# Reading an antibody interface on a DUF86 domain-containing protein, one swap at a time

The target is a DUF86 domain-containing protein from Eubacteriales, possibly one domain of a longer chain: MMVADVELIRGKLTELETYVRELENLQAYTLDELRTNLPRLWSVIHGLQLSIQILLDVGNHLLADLGVKARDYTEIIDKLGEMGVLPAEFAEEIRGMAGFRNVLVHGYASLDIARVHQTLHNNLNDFLKFAHHRASGSR

The starting antibody, heavy chain then light, with residues numbered straight along each chain: VH: EVQLLESGGGLVQPGGSLRLSCAASGFIFSYSTMSWVRQAPGKGLEWVSAIKDNGRSTYYADSVKGRFTISRDNSKNTLYLQMNSLRDEDTAVYYCAKDPYLWGGELEYDWGQGTLVTVSS VL: DIQMTQSPSSLSASVGDRVTITCQASQDVYKFLNWYQQRPGKAPKLLIFEATNLQTGVPSRFSGSGSGTDFTFTISSLQPEDIATYYCQQHFDYPFTFGQGTKLEIK

Co-folded model of the target and the binder:
Amino acid sequence: MMVADVELIRGKLTELETYVRELENLQAYTLDELRTNLPRLWSVIHGLQLSIQILLDVGNHLLADLGVKARDYTEIIDKLGEMGVLPAEFAEEIRGMAGFRNVLVHGYASLDIARVHQTLHNNLNDFLKFAHHRASGSR
Amino acid sequence: EVQLLESGGGLVQPGGSLRLSCAASGFIFSYSTMSWVRQAPGKGLEWVSAIKDNGRSTYYADSVKGRFTISRDNSKNTLYLQMNSLRDEDTAVYYCAKDPYLWGGELEYDWGQGTLVTVSS
Amino acid sequence: DIQMTQSPSSLSASVGDRVTITCQASQDVYKFLNWYQQRPGKAPKLLIFEATNLQTGVPSRFSGSGSGTDFTFTISSLQPEDIATYYCQQHFDYPFTFGQGTKLEIK
Repeated sequence: MMVADVELIRGKLTELETYVRELENLQAYTLDELRTNLPRLWSVIHGLQLSIQILLDVGNHLLADLGVKARDYTEIIDKLGEMGVLPAEFAEEIRGMAGFRNVLVHGYASLDIARVHQTLHNNLNDFLKFAHHRASGSR
Repeated sequence: EVQLLESGGGLVQPGGSLRLSCAASGFIFSYSTMSWVRQAPGKGLEWVSAIKDNGRSTYYADSVKGRFTISRDNSKNTLYLQMNSLRDEDTAVYYCAKDPYLWGGELEYDWGQGTLVTVSS
Repeated sequence: DIQMTQSPSSLSASVGDRVTITCQASQDVYKFLNWYQQRPGKAPKLLIFEATNLQTGVPSRFSGSGSGTDFTFTISSLQPEDIATYYCQQHFDYPFTFGQGTKLEIK
């Protein structure tokens, strides 16, 4: 990885951590508030969408450094686990991010708002694990 | 293979204290939310407490709030439950559990074998 | 804490019977309701998650329905191996409380 590429990745991971902190502030919203207040729902959806996109973009960049190509978003996560960039167990646990991101982008009219709320409250730390795993060198 | 082994149970008098431990292996402990669930003899399951993978967010059932403290030591892969001001109704088998780690998916715990706590005069 | 009330507390039925167990939450838990089977001396086993979804490897005679505060668990044709205690659990908000359990026996 070139020095410029390392700083780009670090910058993206810092941005991810910032988005996660903002999403943590949004955990104050109840499910009923998300169902009845469209701007609040949009903030949560967009924050989640952006956070997942950064993770996938960083992941794909790391695979490219290894000479590995992924055909879709799920394959990015699976390949990160297979190549040892992420622990295999962690990659398996987060692979659902790709499908969730596709729903947020393409299918929000059929979006399960209850699942969005659950994800907001229970899964934000997975973004931090991704960022810290890369920074700590632990694999 | 997830393995959870509870220890520290025993006989204690009402008003006493006891500290339970749960040794974990076969998974990345620091990535997992961990829980305590208890079952009194001949009775149903009762959720007791949980500690999130961030190490800071802790949750307690009303029946134990203020008396029990959940904690974890990620360097030792160990979950703890400090139980103070014990009462007769705290008599139970205490199970350590690994909470599921899924994005928008199914919820499946991994359970330990349990350790018996008996609170009796 | 969200109170979970199961009914009945115990049940005796014959092989082949349809068995129904109900669970009521003290407040709205939406779809976040699980059903567990616990055999004596064993850890609980997840059967149904999010009210209606059958866990992988669970026989199709088991089903769940409901949302909000009222939930139903059904065994369409009781088998001898279904002797166990069954629990509902809300997984909407901490503490993730259980129902008191339903002890199922075969006549």

Every structure and every verdict below comes from computation; none of it has been tested at the bench.

## The first light-chain loop and the heavy-chain loops

Is binding to the target better or worse with light Y30T? Neither: it is predicted to be about the same, so the starting antibody remains the current lead. Residue 30 sits in CDR-L1. In the starting model the antibody's placement is too uncertain to assign Y30 any contact. With the swap, T30 rests against the target's A114. Threonine is much smaller than tyrosine and has no ring, so the new contact is probably a modest one, in keeping with a level result.

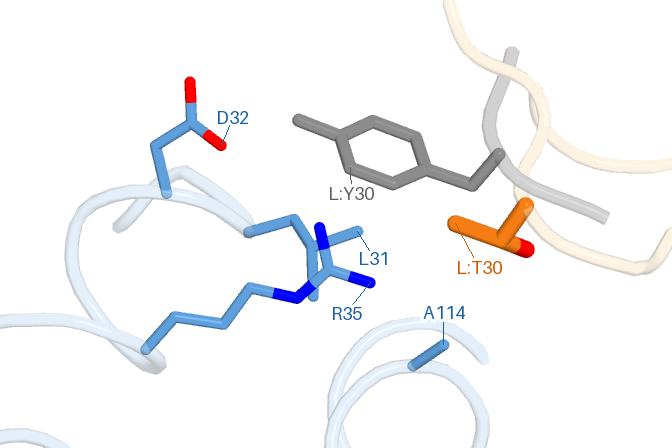
Light Y30T in close-up, old side chain gray, new one orange, and target residues L31, D32, R35 and A114 blue. Each close-up shows one of several predicted models, with close polar atoms joined by dashes; only those that persist from model to model count as bonds in the text.

Would heavy F27N + Y31R disrupt binding to the target? Yes, binding is predicted to be disrupted, and the current lead stays. Both residues belong to CDR-H1, and neither has a contact that can be read with confidence before or after. What is certain is the chemistry: two aromatic rings leave, one for a polar amide and one for a positive charge. Losing that aromatic surface may be the cost, but the round can't say which swap matters more.

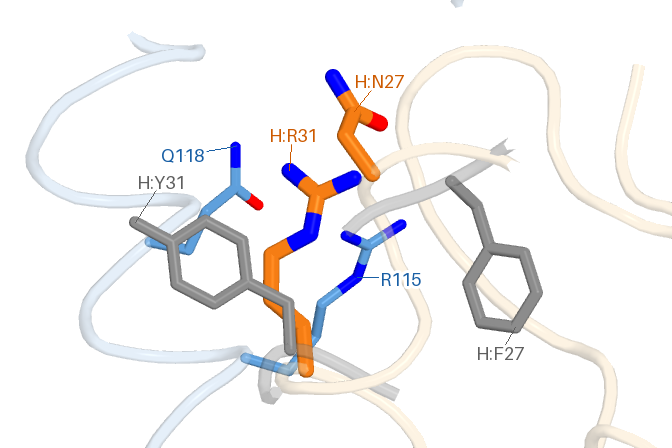
Heavy F27N and Y31R, with the old binder laid onto the new pose and target residues R115 and Q118 drawn.

Describe the change in predicted affinity resulting from heavy Y101G + L102F. Predicted affinity holds steady, so nothing is carried forward. These neighbors lie in CDR-H3. Y101G removes a whole side chain, while L102F trades a branched nonpolar group for an aromatic one. The model is not settled enough to show what either position touches, so the contacts don't explain the result. The two swaps might each do little, or might offset one another.

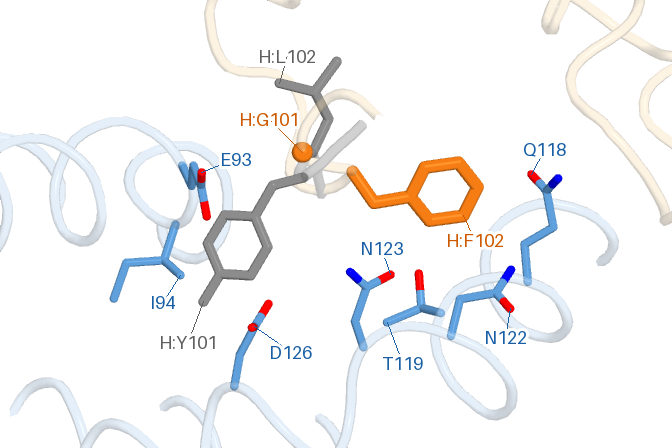
Heavy Y101G and L102F, with target residues E93, I94, Q118, T119, N122, N123 and D126 drawn.

How would heavy T33D change the binder's engagement with the target? It is predicted to weaken engagement, and the current lead stands. T33 is in CDR-H1, and the swap puts a negative charge where a small, neutral side chain was. No dependable contact is seen for either residue, so the structure offers no reason for the loss. Since this swap is made alone, though, the predicted loss belongs to it.

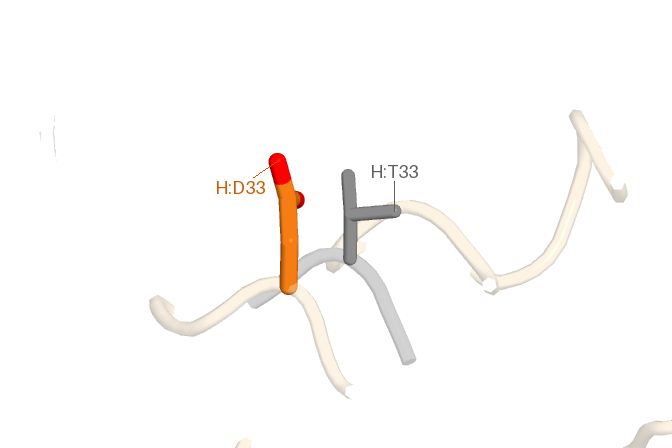
Heavy T33D in close-up, with no target residue close enough to be drawn.

Would the antibody bind better or worse after heavy G105D? Worse, apparently, according to the prediction, so G105 is kept. This glycine sits in CDR-H3, and no reliable contact is modelled for it or for D105. Glycine has no side chain, so one possible reading is that this stretch of the loop tolerates one poorly. That remains an inference, since no contact confirms it.

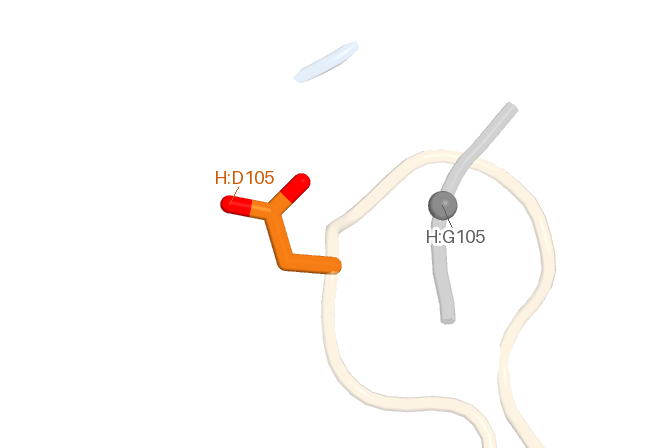
Heavy G105D, with the old binder laid onto the new pose and no target residue close enough to be drawn.

## Heavy CDR-H1 and CDR-H2

Suppose you're worried that heavy Y31F + K52N might wreck binding. Should you be? Yes, binding is predicted to worsen, and the current lead is unchanged. Y31F, in CDR-H1, keeps the ring and drops only the hydroxyl. K52N, in CDR-H2, gives up a positive charge. Neither position has a contact clear enough to read, before or after. The lost charge is a plausible cause, but the two swaps arrive together and can't be separated here.

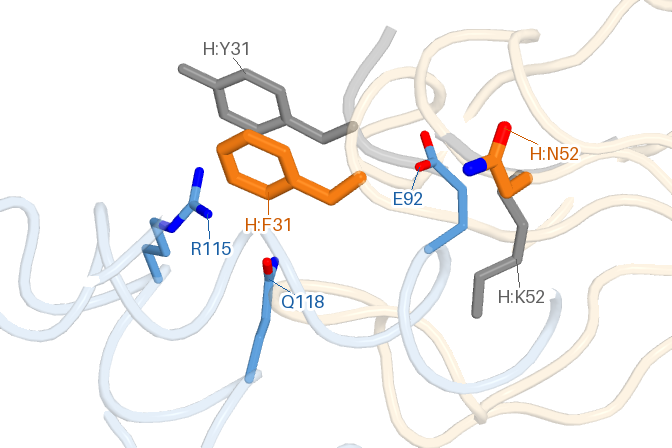
Heavy Y31F and K52N, with the old binder laid onto the new pose and target residues E92, R115 and Q118 drawn.

Is binding better or worse with heavy K52H on its own? Worse, by prediction, so K52 stays in the current lead. Histidine is usually uncharged near neutral pH, so this swap, like K52N, most likely gives up lysine's full positive charge. That fits both rounds at this position. Still, the modelled contacts are too uncertain to show what the charge would be serving.

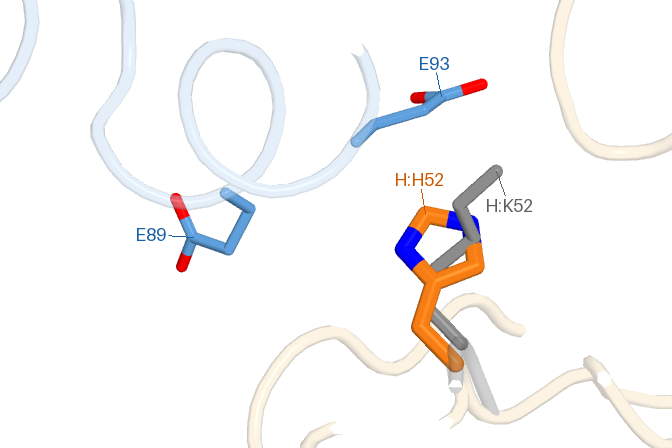
Heavy K52H, with the old binder laid onto the new pose and target residues E89 and E93 drawn.

## Heavy CDR-H3, with a return to CDR-H1

Would heavy Y101K disrupt binding to the target? No, it is predicted to enhance binding, and K101 joins the current lead. Y101 had no contact that could be trusted; K101 now lies against the target's E93. A positively charged side chain beside a negatively charged one is a favorable match, which probably accounts for at least part of the gain. This is a single swap, so the predicted improvement is its own.

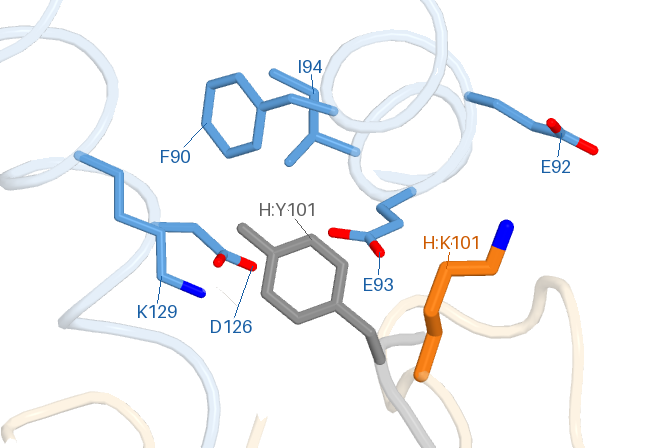
Heavy Y101K, with target residues F90, E92, E93, I94, D126 and K129 drawn.

Describe the change in predicted affinity resulting from heavy T33N, made on the lead that carries K101. Predicted affinity falls, and T33 is retained. In this lead T33 makes no lasting contact with the target, and N33 has none that can be read reliably. Asparagine is neutral, yet it loses ground as D33 did, so negative charge alone can't explain both results. The contacts leave the reason open.

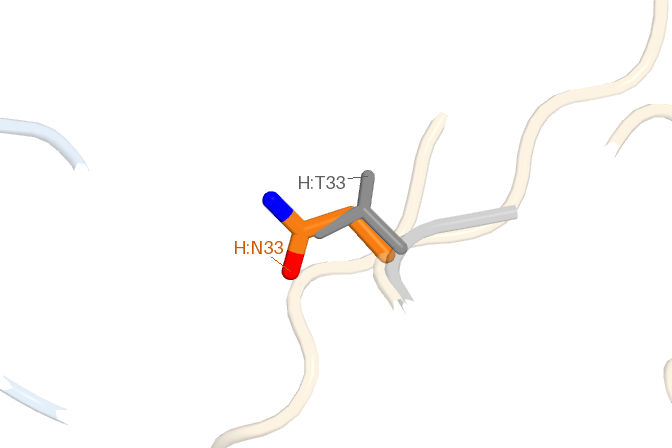
Heavy T33N in close-up, with no target residue close enough to be drawn.

## Both chains at once: CDR-H3 and CDR-H1 with CDR-L1

How would heavy L102F + light K31Y change the binder's engagement with the target? Together they are predicted to strengthen it, and both enter the current lead. In CDR-H3, L102 rests on the target's N122, whereas F102 makes only slight contact with N123. In CDR-L1, K31 forms a salt bridge with the target's D112; Y31 replaces it with a hydrogen bond and packing against the same residue. Tyrosine can offer both a polar group and a ring, which may suit D112. The pair shares the credit, as no round tests either swap alone.

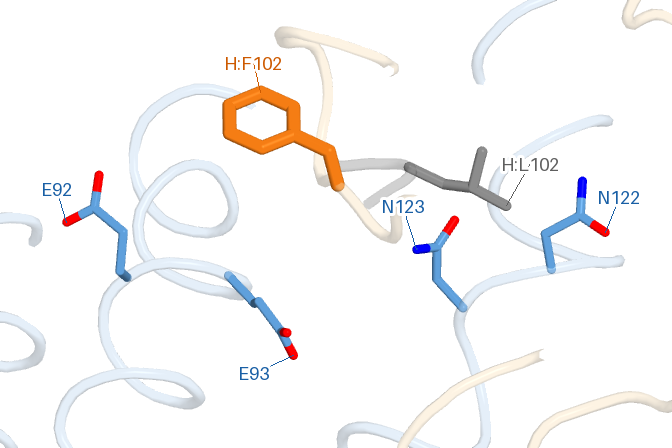
Heavy L102F in close-up, with target residues E92, E93, N122 and N123 drawn.

Is binding better or worse with heavy Y31W + light Y30Q? Better, by prediction, and both swaps become part of the current lead. Heavy Y31 already packs against the target's F90, K129 and H133, and hydrogen-bonds to H133. W31 gives up that hydrogen bond but keeps the packing and extends it to P87; the link from its own backbone to K129 survives. Light Y30 packs on L31 and R35, while Q30 packs on L31 and A114 and hydrogen-bonds to R35. Light F32 also gains packing on R115. Tryptophan's larger aromatic surface probably helps, but the gain belongs to the pair.

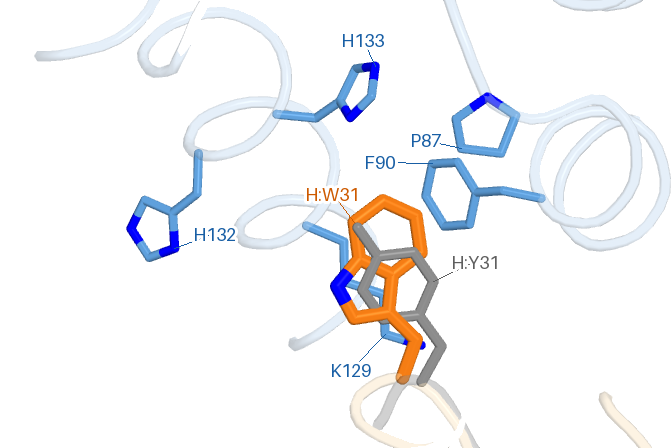
Heavy Y31W in close-up, with target residues P87, F90, K129, H132 and H133 drawn.

## CDR-H3 and CDR-H1 with CDR-L3 and CDR-L1

Does heavy K101Y + light F92N give cause for worry about binding? Yes, binding is predicted to worsen, so the current lead keeps K101 and F92. K101 packs on the target's E93 and forms a salt bridge with D126, though the like charge of K129 is close by. Y101 still packs on E93 and hydrogen-bonds to it, but the salt bridge is gone. In CDR-L3, F92 packs on the target's L31; N92 leaves L31 and has only a faint contact with Q118. Losing a charge pair and a nonpolar contact together is a likely cause, with the shares unknown.

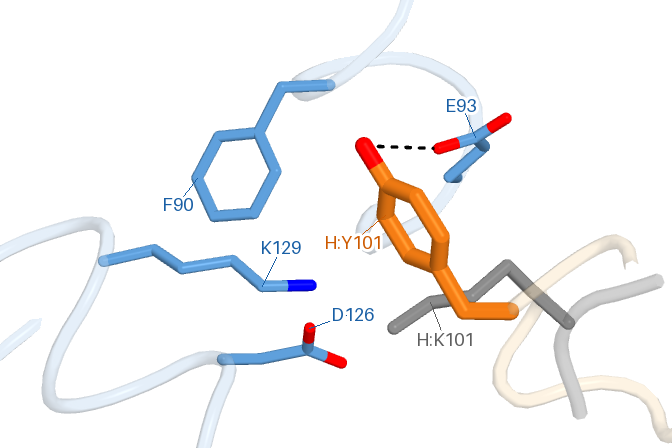
Heavy K101Y in close-up, with target residues F90, E93, D126 and K129 drawn.

Would the antibody bind better or worse after heavy I28V + light Q30L? Much worse, the prediction says, and the current lead holds. V28 keeps the packing on the target's P87 that I28 had. Q30, by contrast, gives up its hydrogen bond to R35, and L30 only grazes L31, R35 and A114. Light F32 loses R115, and heavy D110 now sits near the like-charged E89. Leucine's side chain can't form hydrogen bonds, which probably contributes, although I28V is not cleared by a round that joins the two.

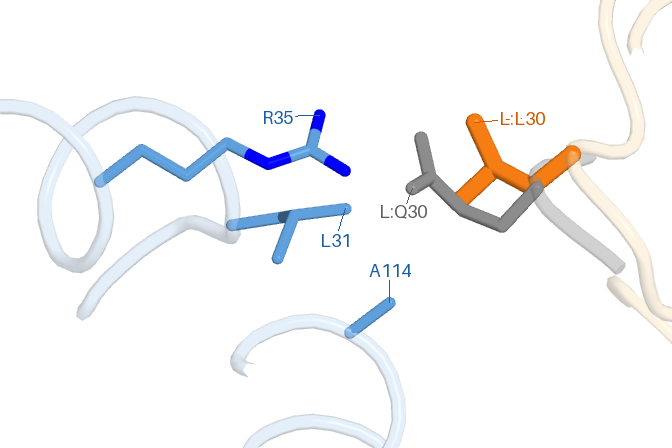
Light Q30L in close-up, with target residues L31, R35 and A114 drawn.

Would heavy F102V + light F92K disrupt binding to the target? Yes, severe disruption is predicted, and neither swap is carried forward. F102 makes light contact with the target's R115, Q118 and N123; the smaller V102 reaches only N123, again lightly. F92 packs on L31, but K92 holds no lasting contact. Both swaps remove an aromatic ring, one of them in favor of a charge facing a nonpolar leucine. That is a reasonable explanation for the pair, not for either alone.

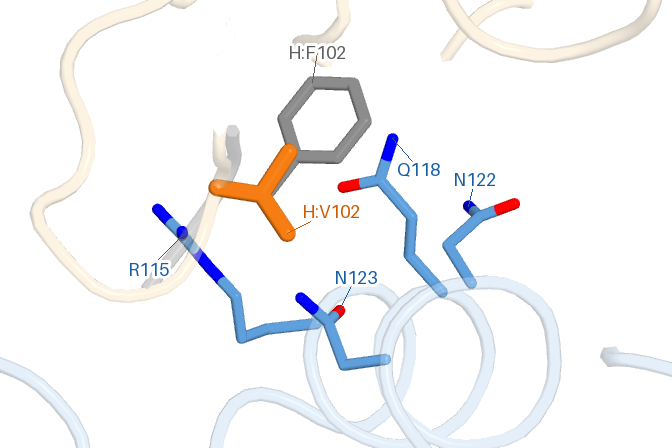
Heavy F102V in close-up, with target residues R115, Q118, N122 and N123 drawn.

Describe the change in predicted affinity resulting from heavy I28T + light F92L. Predicted affinity falls steeply, so the current lead is unchanged. I28 packs on the target's P87, and F92 on its L31; after the swaps, neither T28 nor L92 has a contact that can be read with confidence. Leucine is nonpolar, so polarity can't be the complaint at light 92. An aromatic ring may simply suit L31 better, which also fits N92 and K92. How much T28 adds to the loss is unknown.

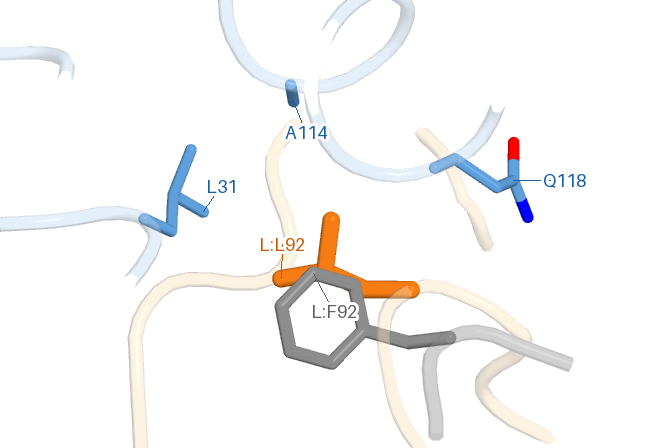
Light F92L in close-up, with target residues L31, A114 and Q118 drawn.

How would heavy W31Y + G105P change the binder's engagement with the target? It is predicted to weaken it greatly, and W31 and G105 stay. Y31 keeps packing on F90 and K129 but loses P87, H133 and the backbone hydrogen bond to K129. P105 gains a marginal contact with R115. Elsewhere, K52 gains a hydrogen bond to the backbone of H121, while the backbone of D53 loses one to N125. The smaller ring at 31 probably gives up useful surface, but G105P may contribute as well.

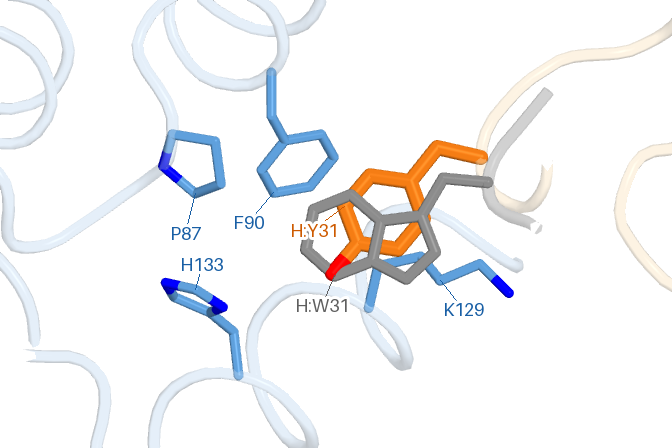
Heavy W31Y in close-up, with target residues P87, F90, K129 and H133 drawn.

Is binding better or worse with heavy G104Q + light Q30D? Worse, by prediction, and the current lead remains. This is surprising at first, because new contacts appear: Q104 hydrogen-bonds to the backbone of E92 and packs on G96, and D30 forms a salt bridge with R35. But D30 drops the packing on L31 and A114, and heavy K98 loses its salt bridge with E89. The new contacts presumably don't repay those losses, and the round doesn't show which swap is responsible.

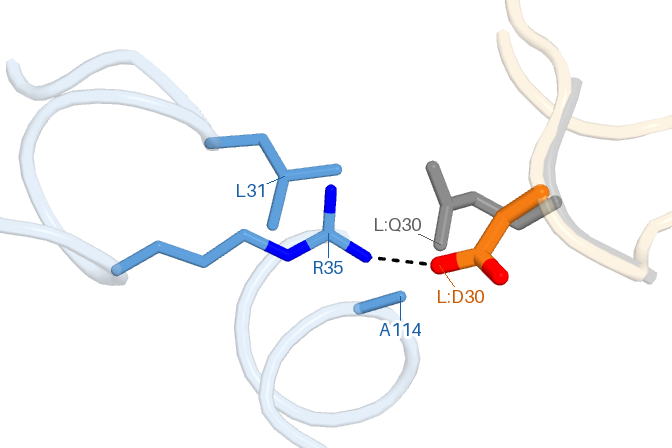
Light Q30D in close-up, with target residues L31, R35 and A114 drawn.

## The whole interface

The best design overall carries heavy Y31W, Y101K and L102F with light Y30Q and K31Y. It is predicted to be far better than the start, with moderate confidence in its interface: VH: EVQLLESGGGLVQPGGSLRLSCAASGFIFSWSTMSWVRQAPGKGLEWVSAIKDNGRSTYYADSVKGRFTISRDNSKNTLYLQMNSLRDEDTAVYYCAKDPKFWGGELEYDWGQGTLVTVSS VL: DIQMTQSPSSLSASVGDRVTITCQASQDVQYFLNWYQQRPGKAPKLLIFEATNLQTGVPSRFSGSGSGTDFTFTISSLQPEDIATYYCQQHFDYPFTFGQGTKLEIK

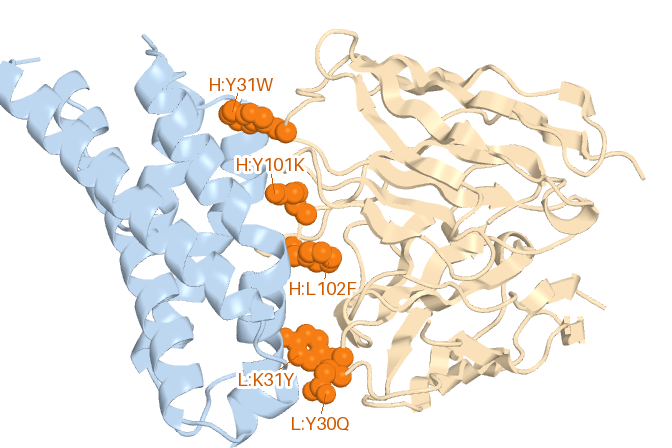
The whole final complex, target pale blue and binder pale orange, with the side chains that differ from the start as orange spheres.

## What this target wants from a binder

On the heavy chain, the predictions favor a large aromatic at 31, where tryptophan packs on the target's P87, F90, K129 and H133. They favor lysine at 101, between E93 and D126; this is the best-isolated gain. Lysine at 52 is also worth keeping: it hydrogen-bonds to N122 in the final model, and histidine alone costs predicted binding. W103, never swapped, fills a largely nonpolar pocket that includes I52, I94, M97, F100 and F127. K98, also untested, pairs with E89 and E93.

On the light chain, position 30 seems to want a side chain that can both pack on L31 and A114 and hydrogen-bond to R35, as glutamine does. Tyrosine at 31 suits D112 and R115, and E50 offers R115 a matching charge. Phenylalanine at 92 suits L31; asparagine, lysine and leucine all accompany losses there, though always beside a second swap.

The predictions advise against aspartate or asparagine at heavy 33 and aspartate at heavy 105, even though no contact explains why. They also warn, less firmly because the swaps came in pairs, against leucine or aspartate at light 30 and against trimming heavy 28 to threonine. The broader lesson is to match charge with opposite charge, keep aromatic rings against the nonpolar patches, and weigh each new contact against the ones it displaces.